# Tuning a helical minibinder against a winged helix-turn-helix domain

The target, a winged helix-turn-helix domain-containing protein from an unclassified Arthrobacter, had this sequence: MNRTRTRILRVLLLEGPATCPELSSKLLLSLSATRRHLNLMASVGLIECVPARRFRASPEKVRGEAEAISAAYLGGVMPPVCPVTTE

The starting design, an 83-residue minibinder, was: SPIIMAKALKIKAEFIGSIFKAEATYERTGDKKKAARDLKELRKLGKIAVNRYKKAGVSKKEINEFISDAKEDLSAFEEDANQ

Predicted starting complex, target first:
């Protein structure tokens, strides 16, 4: 998993749905790059677009990626252990 | 070091702000030649930002992360302007 996409996923899982400009400003990424990453993650089902042009992470799909990430890392970044719901 | 981190944040925010300005100009005008000129200037600004990171005492790991992020940011703008 790309480092930038991991940063985006963490925000969406921990802080809830966000727009592309909100993610861009918060993470100090360009709008073009943020949009590219969001499109890629949406195309594989890691995130979905919800009302008001926001994006929400799919906890079920993120868990599948987290197993691969955990196997690759030596250090302290852990996958989320609780799914984030969209209530 | 909080002082070094604050300098790094400022340098990154100024660089990203320059990209935002070029992106906004392209979205408003559709001017591909202007976008190409802005992209060339943004690459220079990226190199300047790397030197500012070095002078501020930012770690090599964090400098490499900035370079990787900057390459992605500029590649994405270039792709958008070439559509």
């Amino acid at each position: 998993m790309n480092r930038t996409r991991t940063r985006i996923l963490r925000v969406l899982l921990l802080e809830g749905p966000a727009t592309c400009p909100e993610l861009s400003s918060k993470l100090l990424l360009s709008l073009s790059a943020t949009r590219r990453h969001l499109n890629l993650m949406a195309s594989v089902g890691l995130i979905e677009c919800v009302p008001a042009r926001r994006f929400r992470a799919s906890p079920e799909k993120v868990r599948g990626e987290a197993e691969a990430i955990s196997a690759a890392y030596l250090g302290g970044v852990m996958p989320p252990v609780c799914p984030v719901t969209t209530e | 070091s909080p002082i070094i981190m604050a300098k790094a944040l400022k340098i990154k925010a100024e660089f990203i702000g320059s990209i935002f300005k070029a992106e906004a100009t392209y979205e408003r005008t559709g001017d591909k030649k202007k976008a190409a000129r802005d992209l060339k200037e943004l690459r220079k600004l990226g190199k300047i930002a790397v030197n500012r990171y070095k002078k501020a005492g930012v770690s090599k790991k964090e400098i490499n992360e900035f370079i990787s992020d900057a390459k992605e940011d500029l590649s994405a703008f270039e792709e958008d302007a070439n559509q």

The site centred on the target's L28–S30 loop and the helix after it, which carried L31, S32, A33, R35, R36 and H37, with R3 off to one side. Binder helix 1 lay against the loop, while helix 3 offered a row of acidic side chains. All structures and binding effects here are computed estimates that only experiments could confirm.

## The loop and the arginine-rich helix

The first mutant combined I16→V and A76→P. Binder I16 had packed against the target's L28 and L29, and binder A76 against its S32 and A33. As a result of the pair, predicted affinity fell sharply, and no reliable binding mode emerged. Proline disrupts helical backbone hydrogen bonding, making it the natural suspect, although the two changes were not separated.

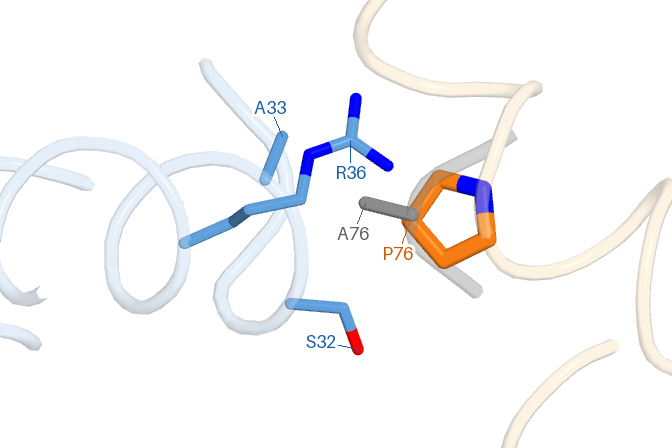
A76→P beside target S32, A33 and R36, with the old side chain gray, the new one orange and target residues blue. The close-ups each come from a single predicted structure, whose polar contacts are dashed; the discussion ignores those that don't recur across predictions.

Next, again from the starting design, came I16→L and D80→Y. I16 had covered the loop leucines, and D80 had formed a hydrogen bond with target S32 and a salt bridge with R35. With both changes, modelled binding came out weaker than for the running best, and the binder's placement was uncertain. Tyrosine cannot replace a salt bridge and leucine branches differently from isoleucine, so either could have contributed.

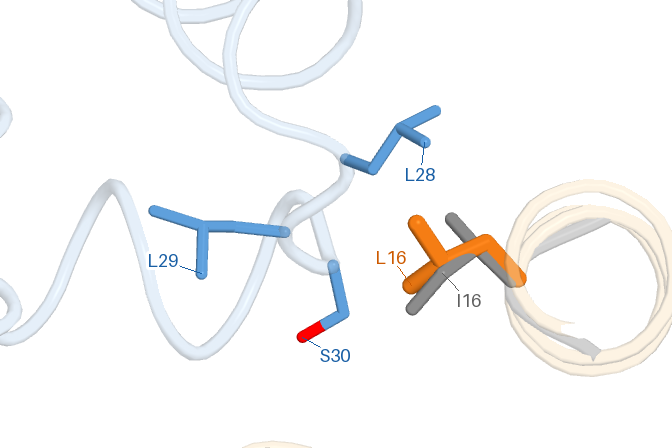
I16→L, laid onto the earlier pose, near target L28, L29 and S30.

E72→T replaced a glutamate that hydrogen-bonded to and leaned on target H37. This mutant was predicted to bind far less tightly than the running best, and it found no convincing pose. Threonine was probably too short to reach H37, and its branched side chain suits helices poorly.

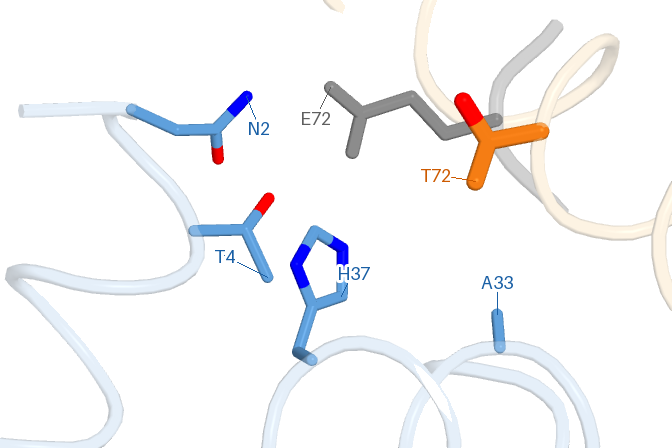
E72→T near target N2, T4, A33 and H37.

E79→L removed a salt bridge with target R36. With this change, predicted binding improved, and the mutant became the running best. L79 packed against R36, which lost its hydrogen bond to binder S75 but gained a salt bridge with D80. Arginine has a greasy stem below its charged tip, and leucine plausibly covered the stem while the aspartate took over the charge.

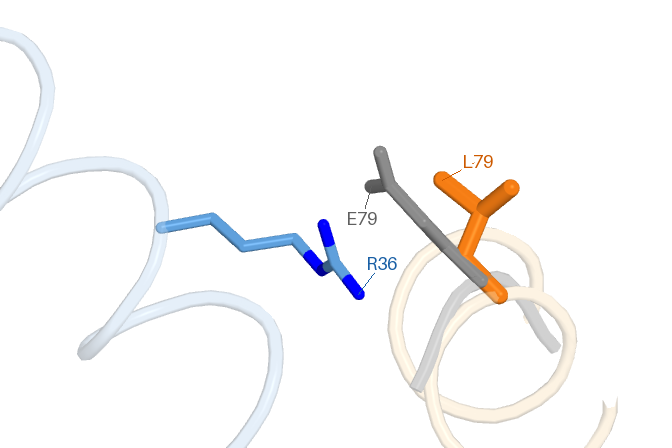
E79→L next to target R36.

## Polar contacts and the surrounding scaffold

R43→K altered a helix 2 residue with no lasting target contact. Computed affinity held, and the change was not kept. Lysine also stayed clear of the target and preserved the charge, which probably explained the lack of effect.

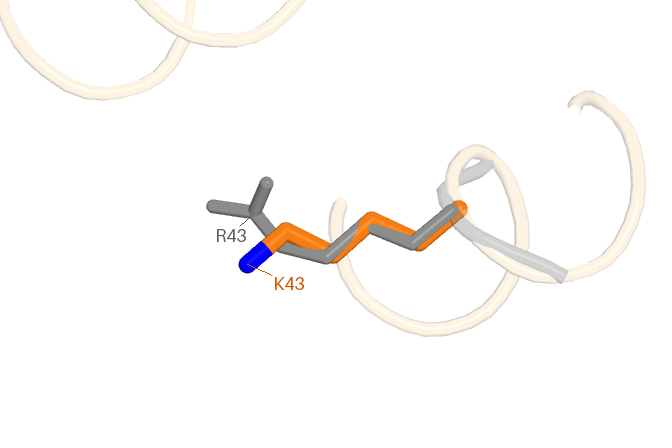
R43→K, with no target residue close enough to draw.

E23→I was paired with D69→S. Binder E23 had rested on target L31 and hydrogen-bonded to the backbone of L31 and S32 and to the S32 side chain, while D69 had bridged to target R3. With these changes, predicted binding came out far weaker than for the running best, with no trustworthy pose. Isoleucine cannot accept hydrogen bonds and serine has no charge, so two polar anchors were probably lost together.

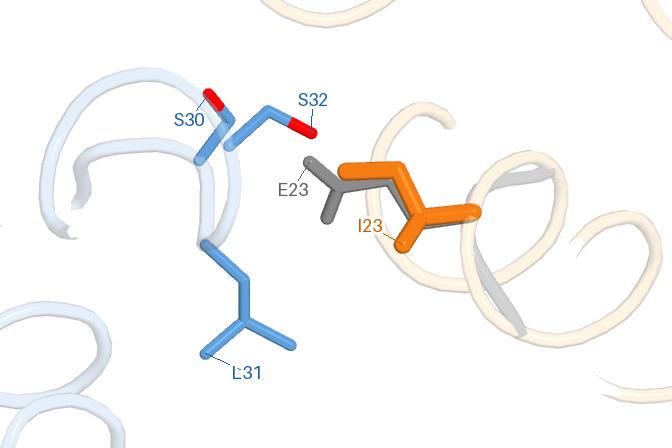
E23→I, laid onto the earlier pose, near target S30, L31 and S32.

Another mutant joined E23→K to D80→E. Both old residues had hydrogen-bonded to target S32, with E23 also gripping the backbone and D80 pairing with R35 and R36. The models suggested that it would bind much less tightly than the running best, and could not place it with confidence. Backbone NH groups need an acceptor, which lysine's side chain is not, though this pair alone could not assign blame.

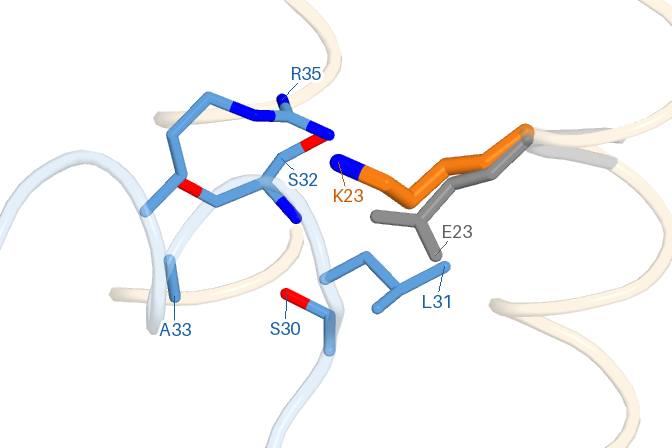
E23→K, laid onto the earlier pose, near target S30, L31, S32, A33 and R35.

T25→S trimmed a helix 1 residue that made no regular contact with the target. Predicted binding held steady, and threonine was retained. Serine made no contact either, so the missing methyl group apparently mattered little.

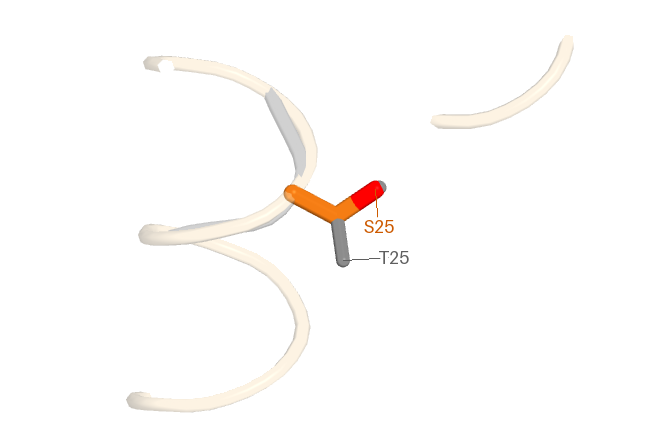
T25→S, with the old binder laid onto the new pose and no target residue near enough to show.

Y26→A removed an aromatic ring from the next position, also without a stable target contact. As a result, computed affinity increased, and this mutant became the running best. Alanine did not engage the target, so the contacts did not explain the gain. Its strong preference for helices may have helped the binder's own fold.

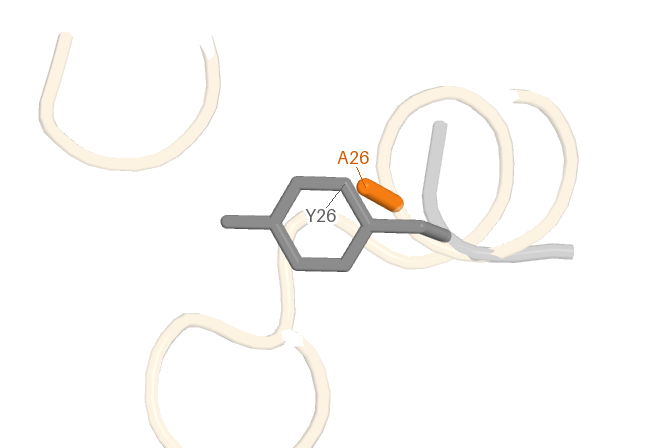
Y26→A, with no target residue within drawing range.

D69→W and D73→R came together. Binder D69 had paired with target R3, and D73 had nestled against target S30, hydrogen-bonding to its backbone and side chain. With both changes, modelled binding came out far weaker than for the running best, and no dependable pose remained. Two small acids had become bulky residues, one of them positive, which probably suited this arginine-rich surface poorly.

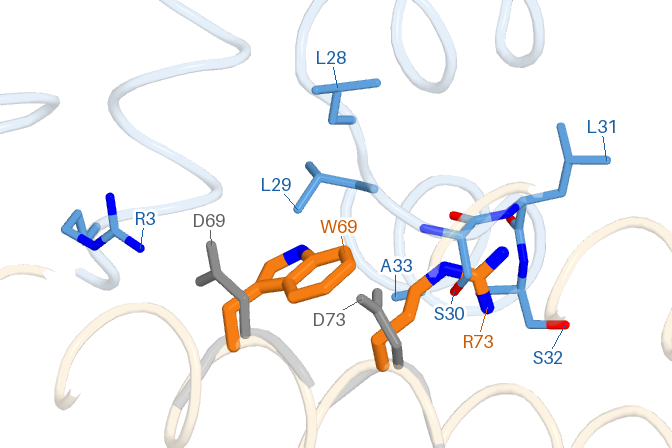
D73→R and D69→W, laid onto the earlier pose, near target R3 and L28 through A33.

## Helix 1 along the target's loop

I19→Q changed a residue that only grazed target S30. Taken alone, it was predicted to make binding much less tight, and the binder's position became uncertain. So slight a contact did not explain the loss. Isoleucine may have supported the binder's own packing in a way that polar glutamine could not.

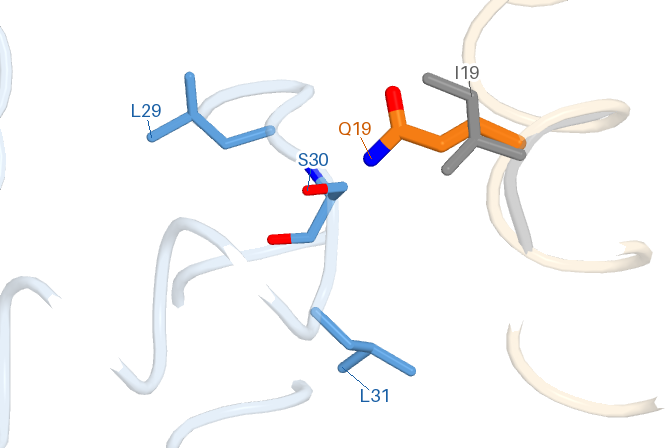
I19→Q, laid onto the earlier pose, near target L29, S30 and L31.

I3→L was combined with F20→K. Binder I3 had no persistent target contact, whereas F20 had packed against target S30 and L31. With this pair, predicted binding improved, and both were carried forward. L3 remained out of contact, K20 hydrogen-bonded to target S24, and binder K12 now lay near the like-charged R7 of the target. The new hydrogen bond was a plausible source of the gain, but neither change was tested alone.

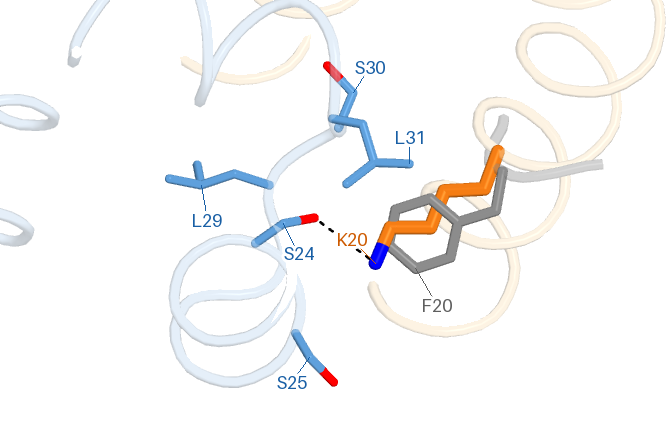
F20→K near target S24, S25, L29, S30 and L31.

K12→M replaced that lysine near target R7, which also packed on L28. As a result, computed affinity decreased. The binder adopted a different pose, with M12 against target L9. Despite the nearby positive charge, lysine may have helped specify the original arrangement, whereas methionine could settle on another hydrophobic spot.

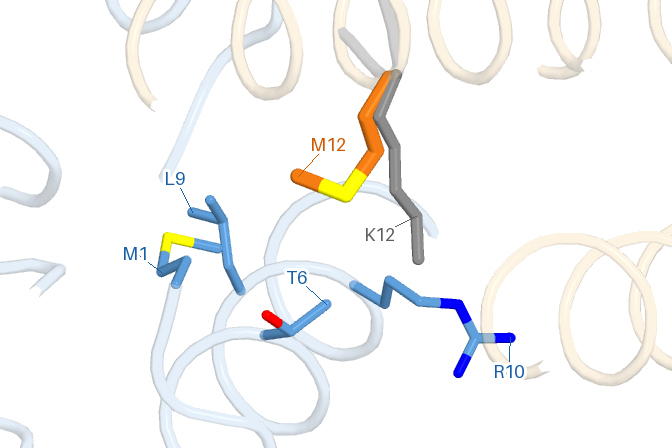
K12→M near target M1, T6, L9 and R10, with the old binder laid onto the new pose.

I16→V returned alongside L79→N. Binder I16 had packed on target L28 and L29, and L79 on R36. With these changes, predicted binding came out weaker than for the running best. V16 still met both leucines, but N79 hardly reached R36, and binder D80 lost its salt bridge to that arginine. This pointed to position 79, without clearing valine. The surviving pose also fitted proline having been the greater problem in the first mutant.

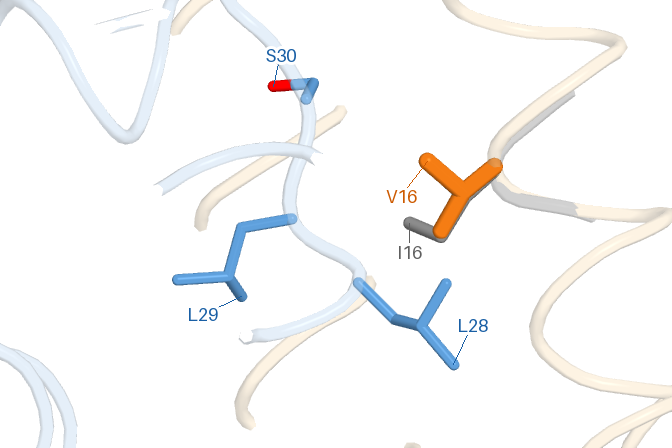
I16→V beside target L28, L29 and S30.

## The acidic face of helix 3 and neighbouring helix 2

E72→Y replaced a glutamate that by now hydrogen-bonded to target N2, T4 and H37. The models suggested that this mutant might well bind as tightly as the running best, and it was not adopted. Y72 packed against target A33, R36 and H37. Binder A13 and I19 gained packing on target L28 and S30, respectively, while D69 lost a salt bridge with target R7. Packing apparently offset the lost polar contacts, with tyrosine supplying reach that threonine had lacked.

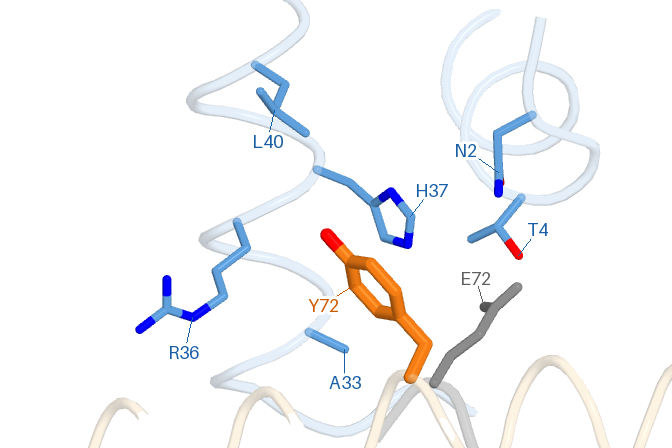
E72→Y among target N2, T4, A33, R36, H37 and L40.

N51→K added charge at a helix 2 position with no sustained target contact. Predicted binding held steady, and asparagine stayed. The lysine probably sat too far from the target's arginines to matter.

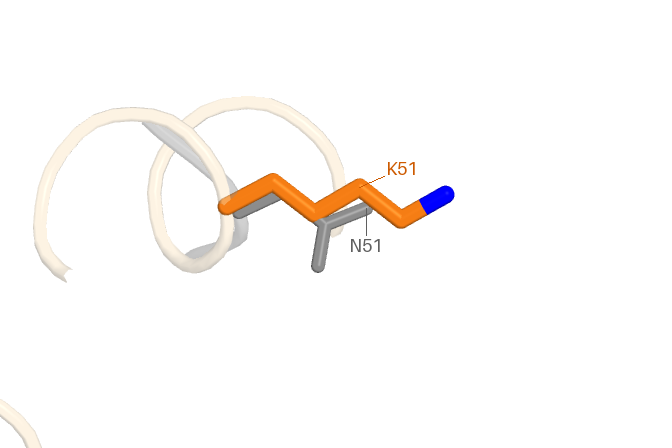
N51→K, with no target residue close enough to appear.

E65→D shortened a side chain that lay against target R3. Computed affinity held, leaving the running best unchanged. D65 kept the packing and added a salt bridge with R3, perhaps worth little because exposed charges are already well solvated.

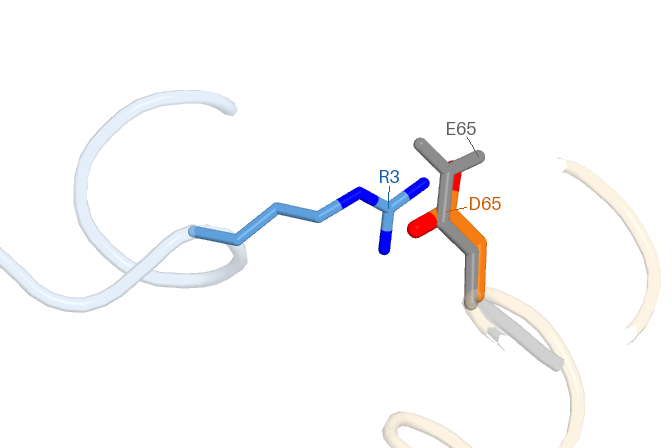
E65→D next to target R3.

D80→E, now on its own, lengthened the acid that contacted target S32, R35 and R36. With this change, predicted binding came out about equal to the running best, and it was not kept. E80 still bonded to S32 and R35 and now packed on S32, but lost the R36 bridge. Binder L79 also lost its packing on R36, while I19 gained some on target S30. These shifts seemed to cancel, suggesting that E23→K had driven the earlier paired loss.

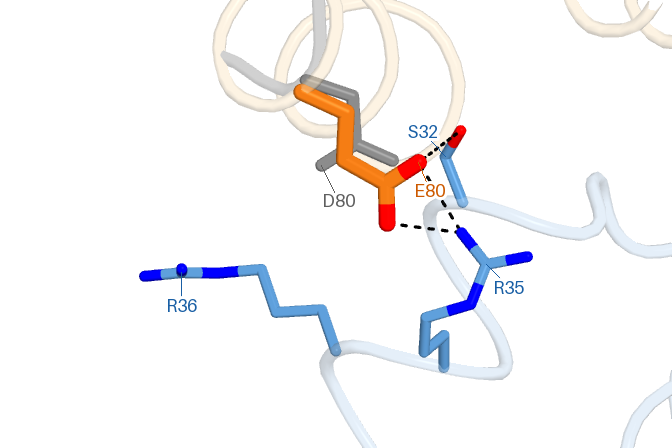
D80→E near target S32, R35 and R36.

## The whole interface

The overall best design carried I3→L, F20→K, Y26→A and E79→L. It had a confidently modelled interface and was predicted to bind far better than the start.

Its sequence was: SPLIMAKALKIKAEFIGSIKKAEATAERTGDKKKAARDLKELRKLGKIAVNRYKKAGVSKKEINEFISDAKEDLSAFELDANQ

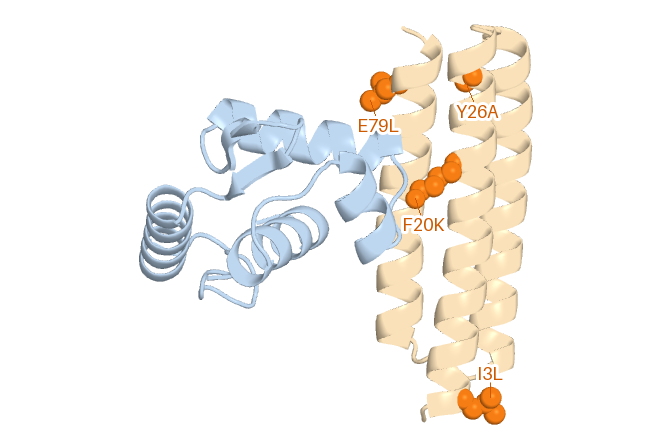
The final complex, with the target pale blue, the binder pale orange and side chains that differ from the start as orange spheres.

Against this target, the predictions favored acidic hydrogen-bond acceptors at binder positions 23 and 73, facing the target's S30–S32 stretch, and acids at 69 and 80 for its arginines. Most of that evidence came from paired changes. Position 80 accepted aspartate or glutamate, and position 72 accepted glutamate or tyrosine but not the shorter threonine.

They also favored nonpolar packing from binder I16 on the loop leucines, A76 against target S32 and A33, and L79 along R36. Isoleucine at 19 and lysine at 12 were worth keeping, and the best design also had lysine at 20, reaching target S24, and alanine at 26. The changes to avoid, on these predictions, were proline in helix 3, polar replacements at 19 or 79, methionine at 12, and swapping the acids at 23, 69 and 73 for uncharged or positive side chains.